# Designing a minibinder against bacterial uS4

A single phenylalanine lies in an otherwise arginine-rich site on uS4, a protein of the bacterial small ribosomal subunit. A 63-residue minibinder meets this site with two helices and the loop between them. All structures and binding outcomes here come from a structure prediction model, and none has been measured in an assay.

Target sequence: MSEYGTQLREKQKIRRIYGVLEGQFRRYFERASQTRGVTGELLLRFLELRLDNVAYRLGYGSSRAEARQVVRHGHITVNGRRVDIPSYQVRAGDVVAVAESARQHARILAAVEAAAARGFPEWLSVDSANLQATVKAVPVREDMAPDLNEQVVVELYSK

Starting binder: MTQEEKIAKLAKRFLRAQAKRDKKVEKMMGGSTEEEEIEYEDLVIDAMIAQFDLLKEIEEYLQ

Modelled complex:
């Protein structure tokens, strides 16, 4: 497979993992890659900190698409306030929770049990019984998908 | 300019970018258009780049 073909395949893998549209993905990588020395890890960190991804990791939806809709419908709070923006950037110290009015949704409860069985990322302190979690730290590369080669994608957009 | 002056300039750029990003998402709460989400993501990227530039300069200064 050509260098360009490898770069495109890796791009589509990252897009698929985080559920981002082509235009969103291009904005992240193209604009950031024009900054000398930007690493692929930095870009993955910002994708990882999207509220829809965090909600999925916590089990507030059984898929990233479902978690995104749970966020869009206002069922998720950050520090006690409803946030309905899937791309909202979560920060260390934030408390992410299911809104009081949404805690009885059977699909969320089932997804939380499944997520607990899989295990939660180290950078989240999870209280599944109360449907909330605290972001302990900024995720490090080892907390993200280990088979991604994000630097190859940065190189695709740096030309 | 001195390296200290450059760091101060980059810090101001980052703080302004962060404030602009945060102000934008505040207006989007309770319902947003696709255009608003696109603009917010651009502001997220602006703040990310500004932060990276600042931290890189700080690291060089502290070596």
């Amino acid at each position: 497979m050509s260098e360009y073909g490898t770069q495109l395949r890796e791009k589509q893998k990252i897009r698929r993992i985080y559920g981002v549209l082509e235009g969103q993905f291009r904005r992240y990588f193209e604009r950031a890659s024009q900054t000398r020395g930007v690493t692929g890890e930095l870009l993955l960190r910002f994708l990882e900190l999207r509220l829809d991804n965090v909600a999925y990791r916590l089990g507030y939806g059984s898929s990233r698409a479902e978690a995104r809709q749970v966020v869009r419908h206002g069922h998720i709070t950050v520090n006690g306030r409803r946030v309905d923006i899937p791309s909202y950037q979560v920060r260390a110290g934030d408390v992410v929770a299911v809104a009081e009015s949404a805690r009885q949704h059977a699909r969320i409860l089932a997804a939380v049990e499944a997520a607990a069985a899989r295990g939660f990322p180290e950078w989240l302190s999870v209280d599944s019984a109360n449907l909330q979690a605290t972001v302990k730290a900024v995720p490090v590369r080892e907390d993200m998908a280990p088979d991604l080669n994000e630097q190859v994608v940065v190189e695709l957009y740096s030309k | 300019m001195t390296q200290e002056e450059k760091i101060a300039k980059l810090a101001k750029r980052f703080l302004r970018a962060q404030a602009k990003r945060d102000k934008k998402v505040e207006k989007m709460m309770g319902g947003s258009t696709e255009e608003e989400e696109i603009e917010y993501e651009d502001l997220v990227i602006d703040a990310m780049i500004a932060q990276f530039d600042l931290l890189k300069e700080i690291e060089e200064y502290l070596q």

Each trial mutates the parent, meaning the best design so far, and is compared with it. Mutations are discarded unless a new parent is named. Target residues are always identified as such, and all others belong to the binder.

## Helix 2 and the target's loops

Trial 1 is Gly30Ile/Glu41Gln/Asp46Tyr. The Gly30 backbone hydrogen-bonds to target Asp84, Glu41 touches target Gln24 and Ser87 and pairs with target Arg50, and Asp46 pairs with target Arg31. The predicted effect is strongly negative. The model cannot place the binder with confidence. Removing two salt bridges is a plausible cause, though the loop mutation may contribute.

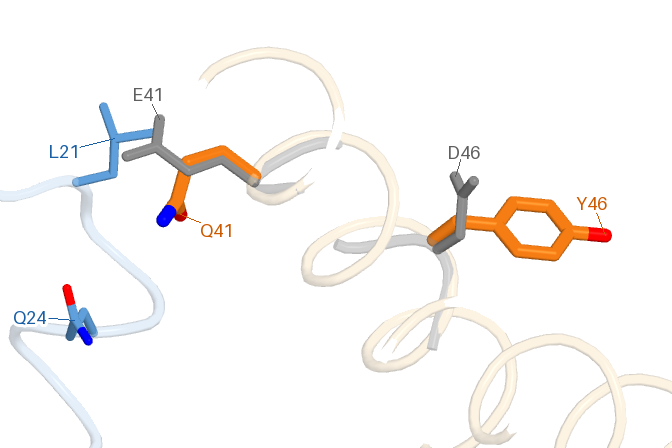
Glu41Gln/Asp46Tyr near target Leu21 and Gln24, with the old binder laid onto the new pose, old side chains gray, new ones orange and target residues blue. Only one of the repeated predictions is pictured each time, with dashes for its possible hydrogen bonds; a bond that most other predictions lack is treated as absent in the text.

Trial 2 makes Tyr40Val/Gln51Met. Tyr40 lies against target Ile85, Ser87 and Tyr88 and hydrogen-bonds to the backbone of target Gln89, while Gln51 has no steady partner. By the model, this design is far less likely to bind. No reliable pose emerges, perhaps because valine has neither the ring's reach nor its hydroxyl.

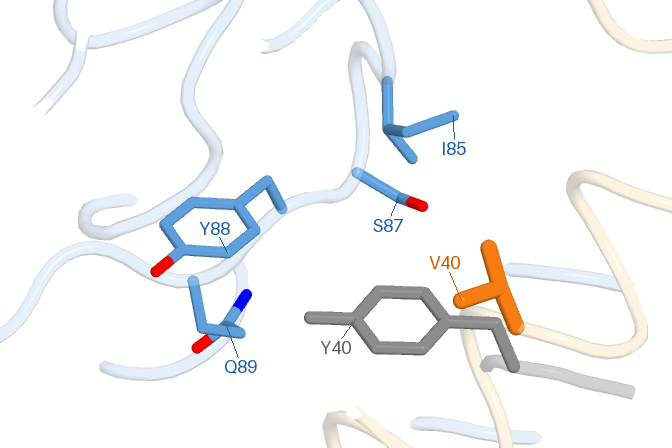
Tyr40Val with target Ile85, Ser87, Tyr88 and Gln89.

In trial 3, Tyr40Phe/Phe52Tyr removes the hydroxyl facing target Gln89 and adds one to Phe52, which rests on target Gly37, Val38 and Leu42. The pair is predicted to be very harmful, leaving the pose uncertain. Either the lost hydrogen bond or a new polar group in a nonpolar contact could be responsible.

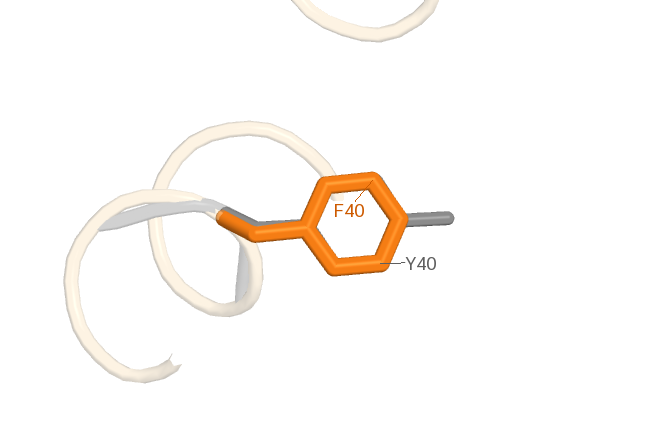
Tyr40Phe, with the old binder laid onto the new pose and no target residue close enough to draw.

Trial 4, Glu37Asp/Tyr40Gln/Phe52Val, replaces the same two rings and shortens Glu37, the partner of target Arg72. It is predicted to diminish binding greatly. Asp37 keeps the salt bridge, Gln40 only hydrogen-bonds to target Ser87, and Val52 touches only target Gly37. The missing tyrosine contacts are a likely cost, but are not isolated.

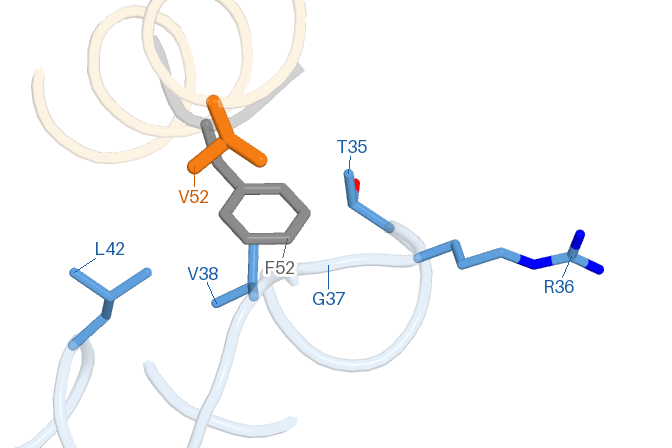
Phe52Val with target Gly37, Val38 and Leu42.

## The binder loop and the nonpolar contacts

Trial 5 combines Gly30Leu/Gln51Trp, changing the glycine bonded to target Asp84 and a glutamine with no lasting contact. The predicted effect is negative. Leu30 leans on target Arg82 and Asp84 without the backbone bond, and Trp51 finds no partner. Glu26 loses target Arg81 and Met29 loses target Val83 and Tyr88, suggesting that the loop needs glycine's flexibility to seat itself.

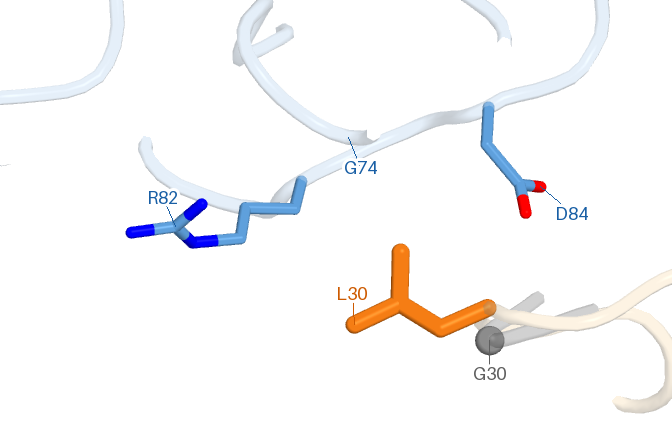
Gly30Leu with target Gly74, Arg82 and Asp84.

Trial 6 is Val25Ile/Val44Ile/Ile45Ala. Val25 touches target Ile85 and Tyr88, Val44 meets target Phe46 and Gln89, and Ile45 covers target Tyr28 and Arg31. The model finds the result less likely to bind. Both new isoleucines keep the old partners, while Ala45 trades target Tyr28 for target Phe46, and Gly31 loses its backbone bond to target Asp84. Alanine may leave this space underfilled.

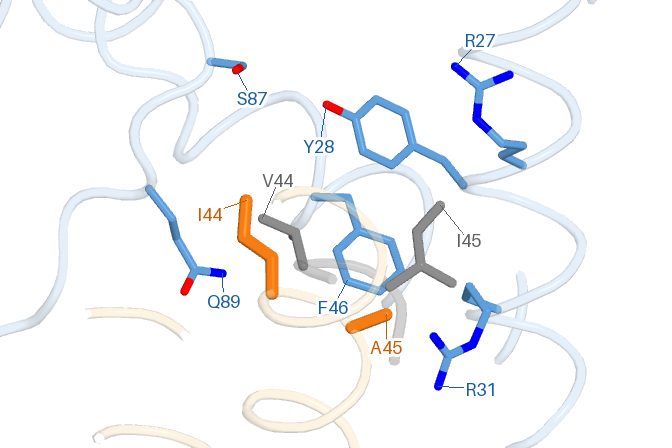
Val44Ile/Ile45Ala with target Tyr28, Arg31, Phe46 and Gln89.

In trial 7, Tyr40His/Ile49Ser alters the ring beside target Tyr88 and an isoleucine resting on target Ala32 and Thr35. Predicted binding falls sharply, and the binder has no dependable placement. Both replacements are smaller and more polar, so lost nonpolar packing is a reasonable explanation.

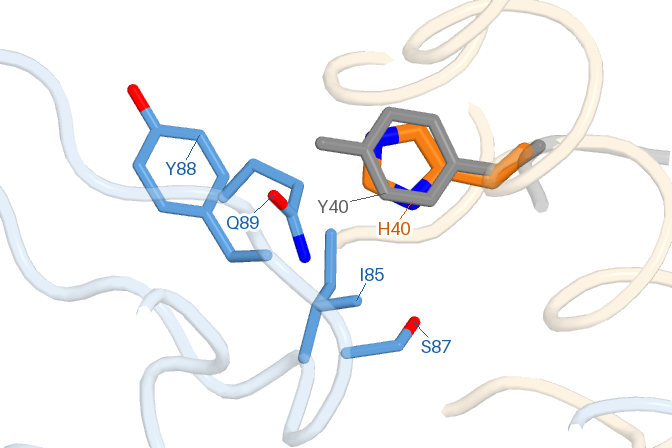
Tyr40His with target Ile85, Ser87, Tyr88 and Gln89.

Trial 8 makes Arg21Ser/Met28Gly/Met48Ala. Arg21 sits near the like charge of target Arg91, Met28 touches target Ile85, and Met48 reaches target Leu42, Leu43 and Phe46. The set is predicted to be highly harmful. Ser21 and Gly28 make no steady contact, and Ala48 retains only target Phe46. The loss of both methionines probably outweighs any relief from repulsion.

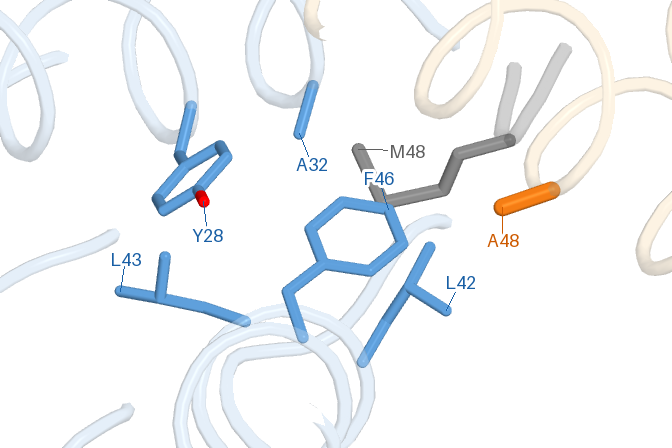
Met48Ala with target Leu42, Leu43 and Phe46.

Trial 9, Glu26Leu/Met29Ala, replaces the acid paired with target Arg81 and the methionine lying on target Val83 and Tyr88. This design is much less likely to bind, by the model, which settles on no clear pose. The salt bridge and the packing may together secure the end of helix 1.

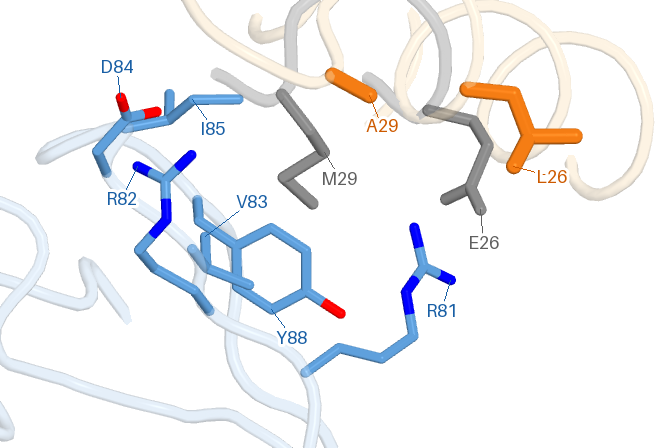
Glu26Leu/Met29Ala with target Arg81, Val83 and Tyr88.

Trial 10 is Ile38Thr/Phe52Val. Ile38 touches target Arg27, and Phe52 rests on target Gly37, Val38 and Leu42. The predicted effect is positive, and this design becomes the parent. Thr38 still meets target Arg27, while Val52 keeps target Gly37 and Val38. Threonine may suit its charged neighbor, or valine may fit the target loop more easily. Since trial 4 also contains Phe52Val, the loss there probably comes from its other mutations.

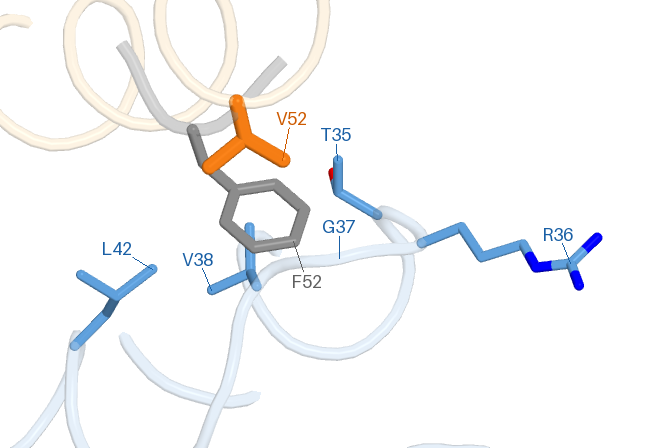
Phe52Val beside target Thr35, Gly37, Val38 and Leu42.

## The charged contacts and the ends of helix 2

Trial 11 makes Glu34Leu/Glu37Lys. Glu34 only grazes target Arg72, whereas Glu37 pairs with it, touches target Ile85 and bonds to the backbone of target Ser87. The mutations are predicted to diminish binding severely. Leu34 has no steady contact, and Lys37 puts a positive charge beside target Arg72, likely turning attraction into repulsion.

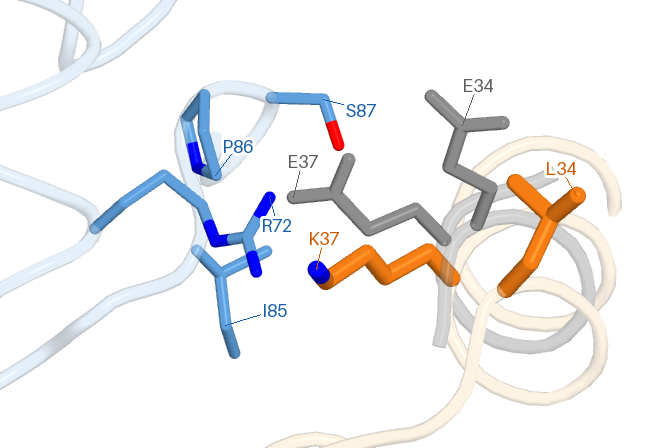
Glu34Leu/Glu37Lys with target Arg72, Ile85, Pro86 and Ser87.

Trial 12 is Gly31Ile/Glu41Lys/Asp46Pro. Gly31 bonds to target Asp84, Glu41 now engages target Tyr28, Arg50 and Ser87, and Asp46 pairs with target Arg31. The model predicts a large negative effect and gives no trustworthy pose. Each mutation is suspect, since isoleucine restricts a loop, lysine reverses a charge and proline disrupts a helix.

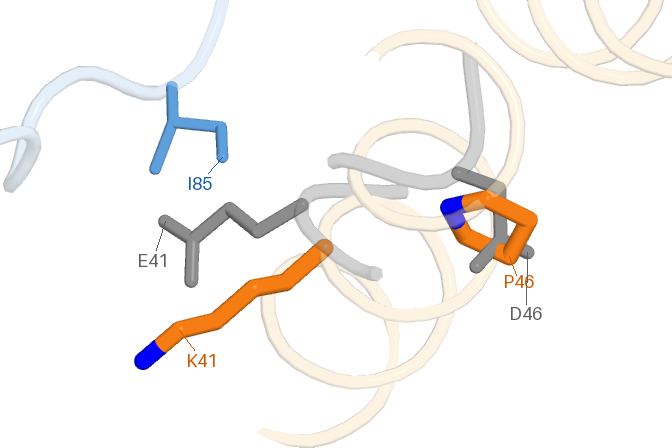
Glu41Lys/Asp46Pro near target Ile85, with the old binder laid onto the new pose.

In trial 13, Gly31Glu/Glu34Lys/Met48Gln changes the glycine at target Asp84, the acid near target Arg72 and the methionine on target Leu42 and Phe46. Binding is far less likely, by the model, and the arrangement is unresolved. Two new pairings of like charges and an amide on a nonpolar patch could each contribute.

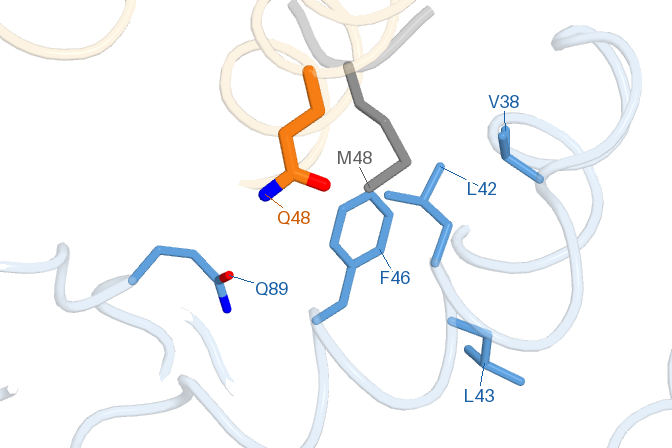
Met48Gln with target Val38, Leu42, Leu43 and Phe46.

Trial 14, Thr38Ile/Val52Met, restores isoleucine beside target Arg27 and lengthens the side chain on target Gly37 and Val38. It is predicted to be harmful. Both positions keep their partners, although Asp42 loses a backbone hydrogen bond to target Arg31. The contacts offer little explanation, and the two positions remain unseparated.

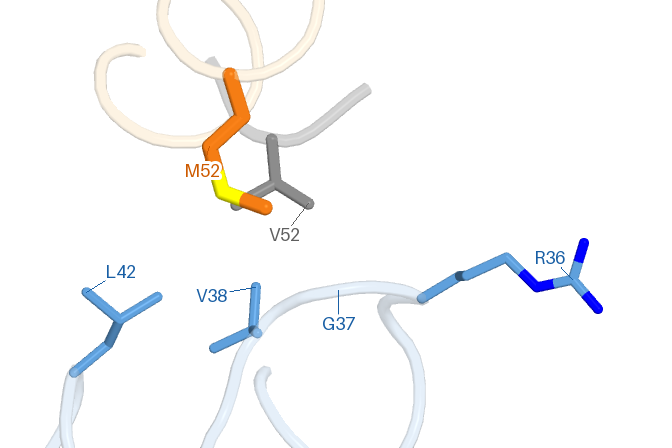
Val52Met with target Arg36, Gly37, Val38 and Leu42.

Trial 15 combines Glu26Asp/Glu41Gln/Asp42Tyr. Glu26 pairs with target Arg81, Glu41 with target Arg50, and Asp42 with target Arg27 and Arg31. The predicted effect is heavily negative, with no confident placement of the binder. Neutralizing two acids and shortening a third probably spoils the match to these arginines.

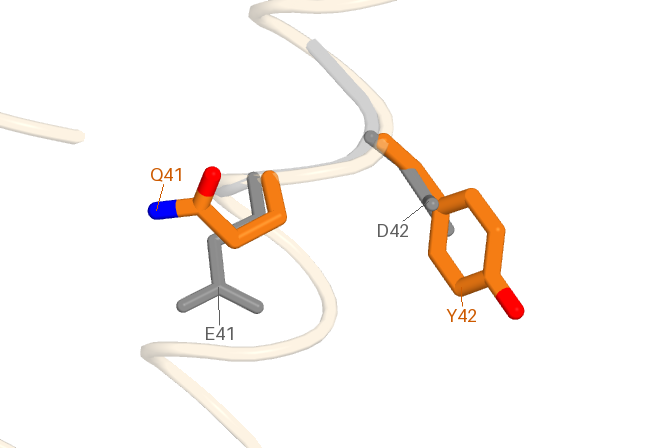
Glu41Gln/Asp42Tyr, with the old binder laid onto the new pose and no target residue near enough to draw.

## Around target Phe46 and Ile85

Trial 16 is Glu26Gln/Met48Phe, at the acid facing target Arg81 and the methionine on target Leu42 and Phe46. The model rates it much less likely to bind. Phe48 keeps those partners and adds target Ala32 and Val38, but Gln26 holds no steady contact. Either the salt bridge matters more than the added packing, or the rigid ring fits poorly despite touching more.

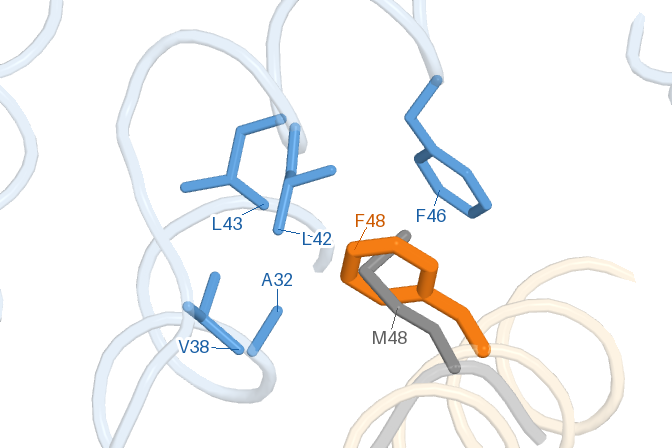
Met48Phe with target Ala32, Val38, Leu42 and Phe46.

Trial 17 makes Met29Leu/Ile45Leu/Ile49Val. In the parent, Met29 touches target Arg81, Val83, Ile85 and Tyr88, Ile45 meets target Arg31 and Phe46, and Ile49 rests on target Thr35. The set is predicted to boost binding and gives the new parent. Leu29 keeps just target Val83 and Ile85, Leu45 adds target Tyr28, and Val49 adds target Ala32 and Gln34. Asp53 also gains a hydrogen bond to target Thr35. Reshaping these nonpolar side chains may seat helix 2 better, though no single mutation can be credited.

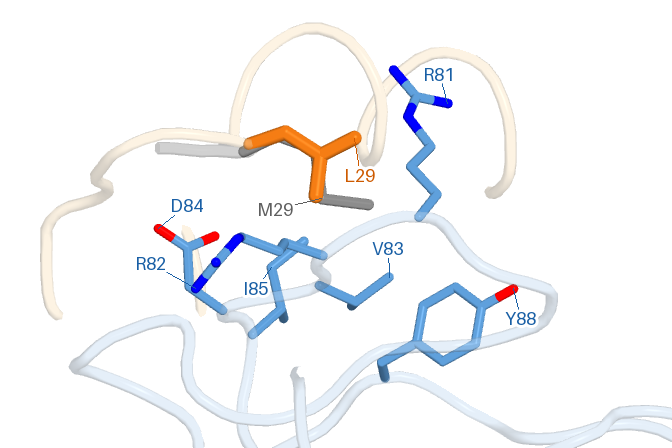
Met29Leu with target Arg81, Val83, Ile85 and Tyr88.

Trial 18 is Leu29Met/Ser32Glu/Asp46Phe. Leu29 lies on target Val83 and Ile85, Ser32 hydrogen-bonds to target Arg72, and Asp46 pairs with target Arg31. The predicted effect is negative. Met29 keeps the same partners and Glu32 forms a salt bridge with target Arg72, but the binder's new Phe46 has no steady contact. Gly31 loses its bond to target Asp84, and Glu37 loses its bonds to target Arg68 and the target Ser87 backbone. The new salt bridge seemingly cannot offset the lost polar contacts.

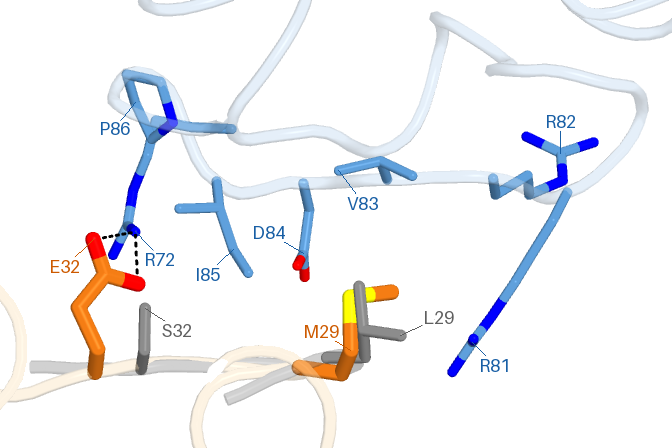
Leu29Met/Ser32Glu with target Arg72, Val83, Asp84 and Ile85.

## The whole interface

The best design is that of trial 17, which carries Met29Leu/Ile38Thr/Ile45Leu/Ile49Val/Phe52Val. By the model, it is far more likely to bind than the starting design, and its interface is predicted with confidence.

Final binder: MTQEEKIAKLAKRFLRAQAKRDKKVEKMLGGSTEEEETEYEDLVLDAMVAQVDLLKEIEEYLQ

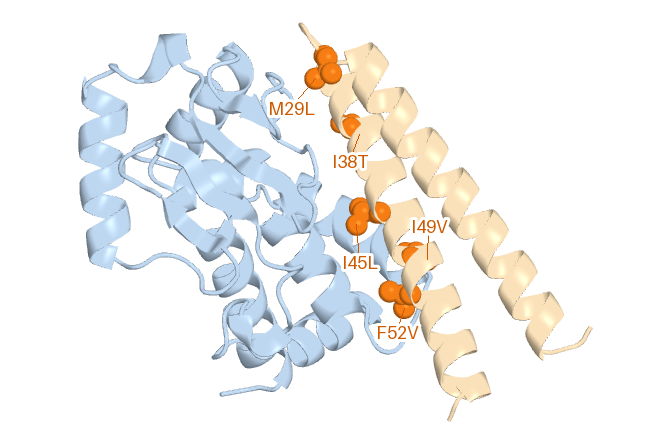
The final complex, with the target pale blue, the binder pale orange and side chains that differ from the start as orange spheres.

The predictions favor acids facing the target's arginines: Glu26 at target Arg81, Glu37 at target Arg68 or Arg72, Glu41 at target Arg50, Asp42 at target Arg27 and Arg31, and Asp46 at target Arg31. Along the target loop from Val83 to Gln89, they favor Leu29 for packing, Gly30 and Gly31 for backbone hydrogen bonds, and Tyr40 for its ring and hydroxyl. Every design that replaces this tyrosine fares far worse in the model.

Around target Phe46, the preferred surface is aliphatic, made of Val44, Leu45 and Met48, with compact Val49 and Val52 farther along and Thr38 beside target Arg27. Because every trial changes several residues, these preferences are inferences. On that evidence, the predictions argue against removing or reversing the paired acids, replacing the loop glycines or Tyr40, trimming central nonpolar residues to alanine, and adding bulk merely to make more contacts.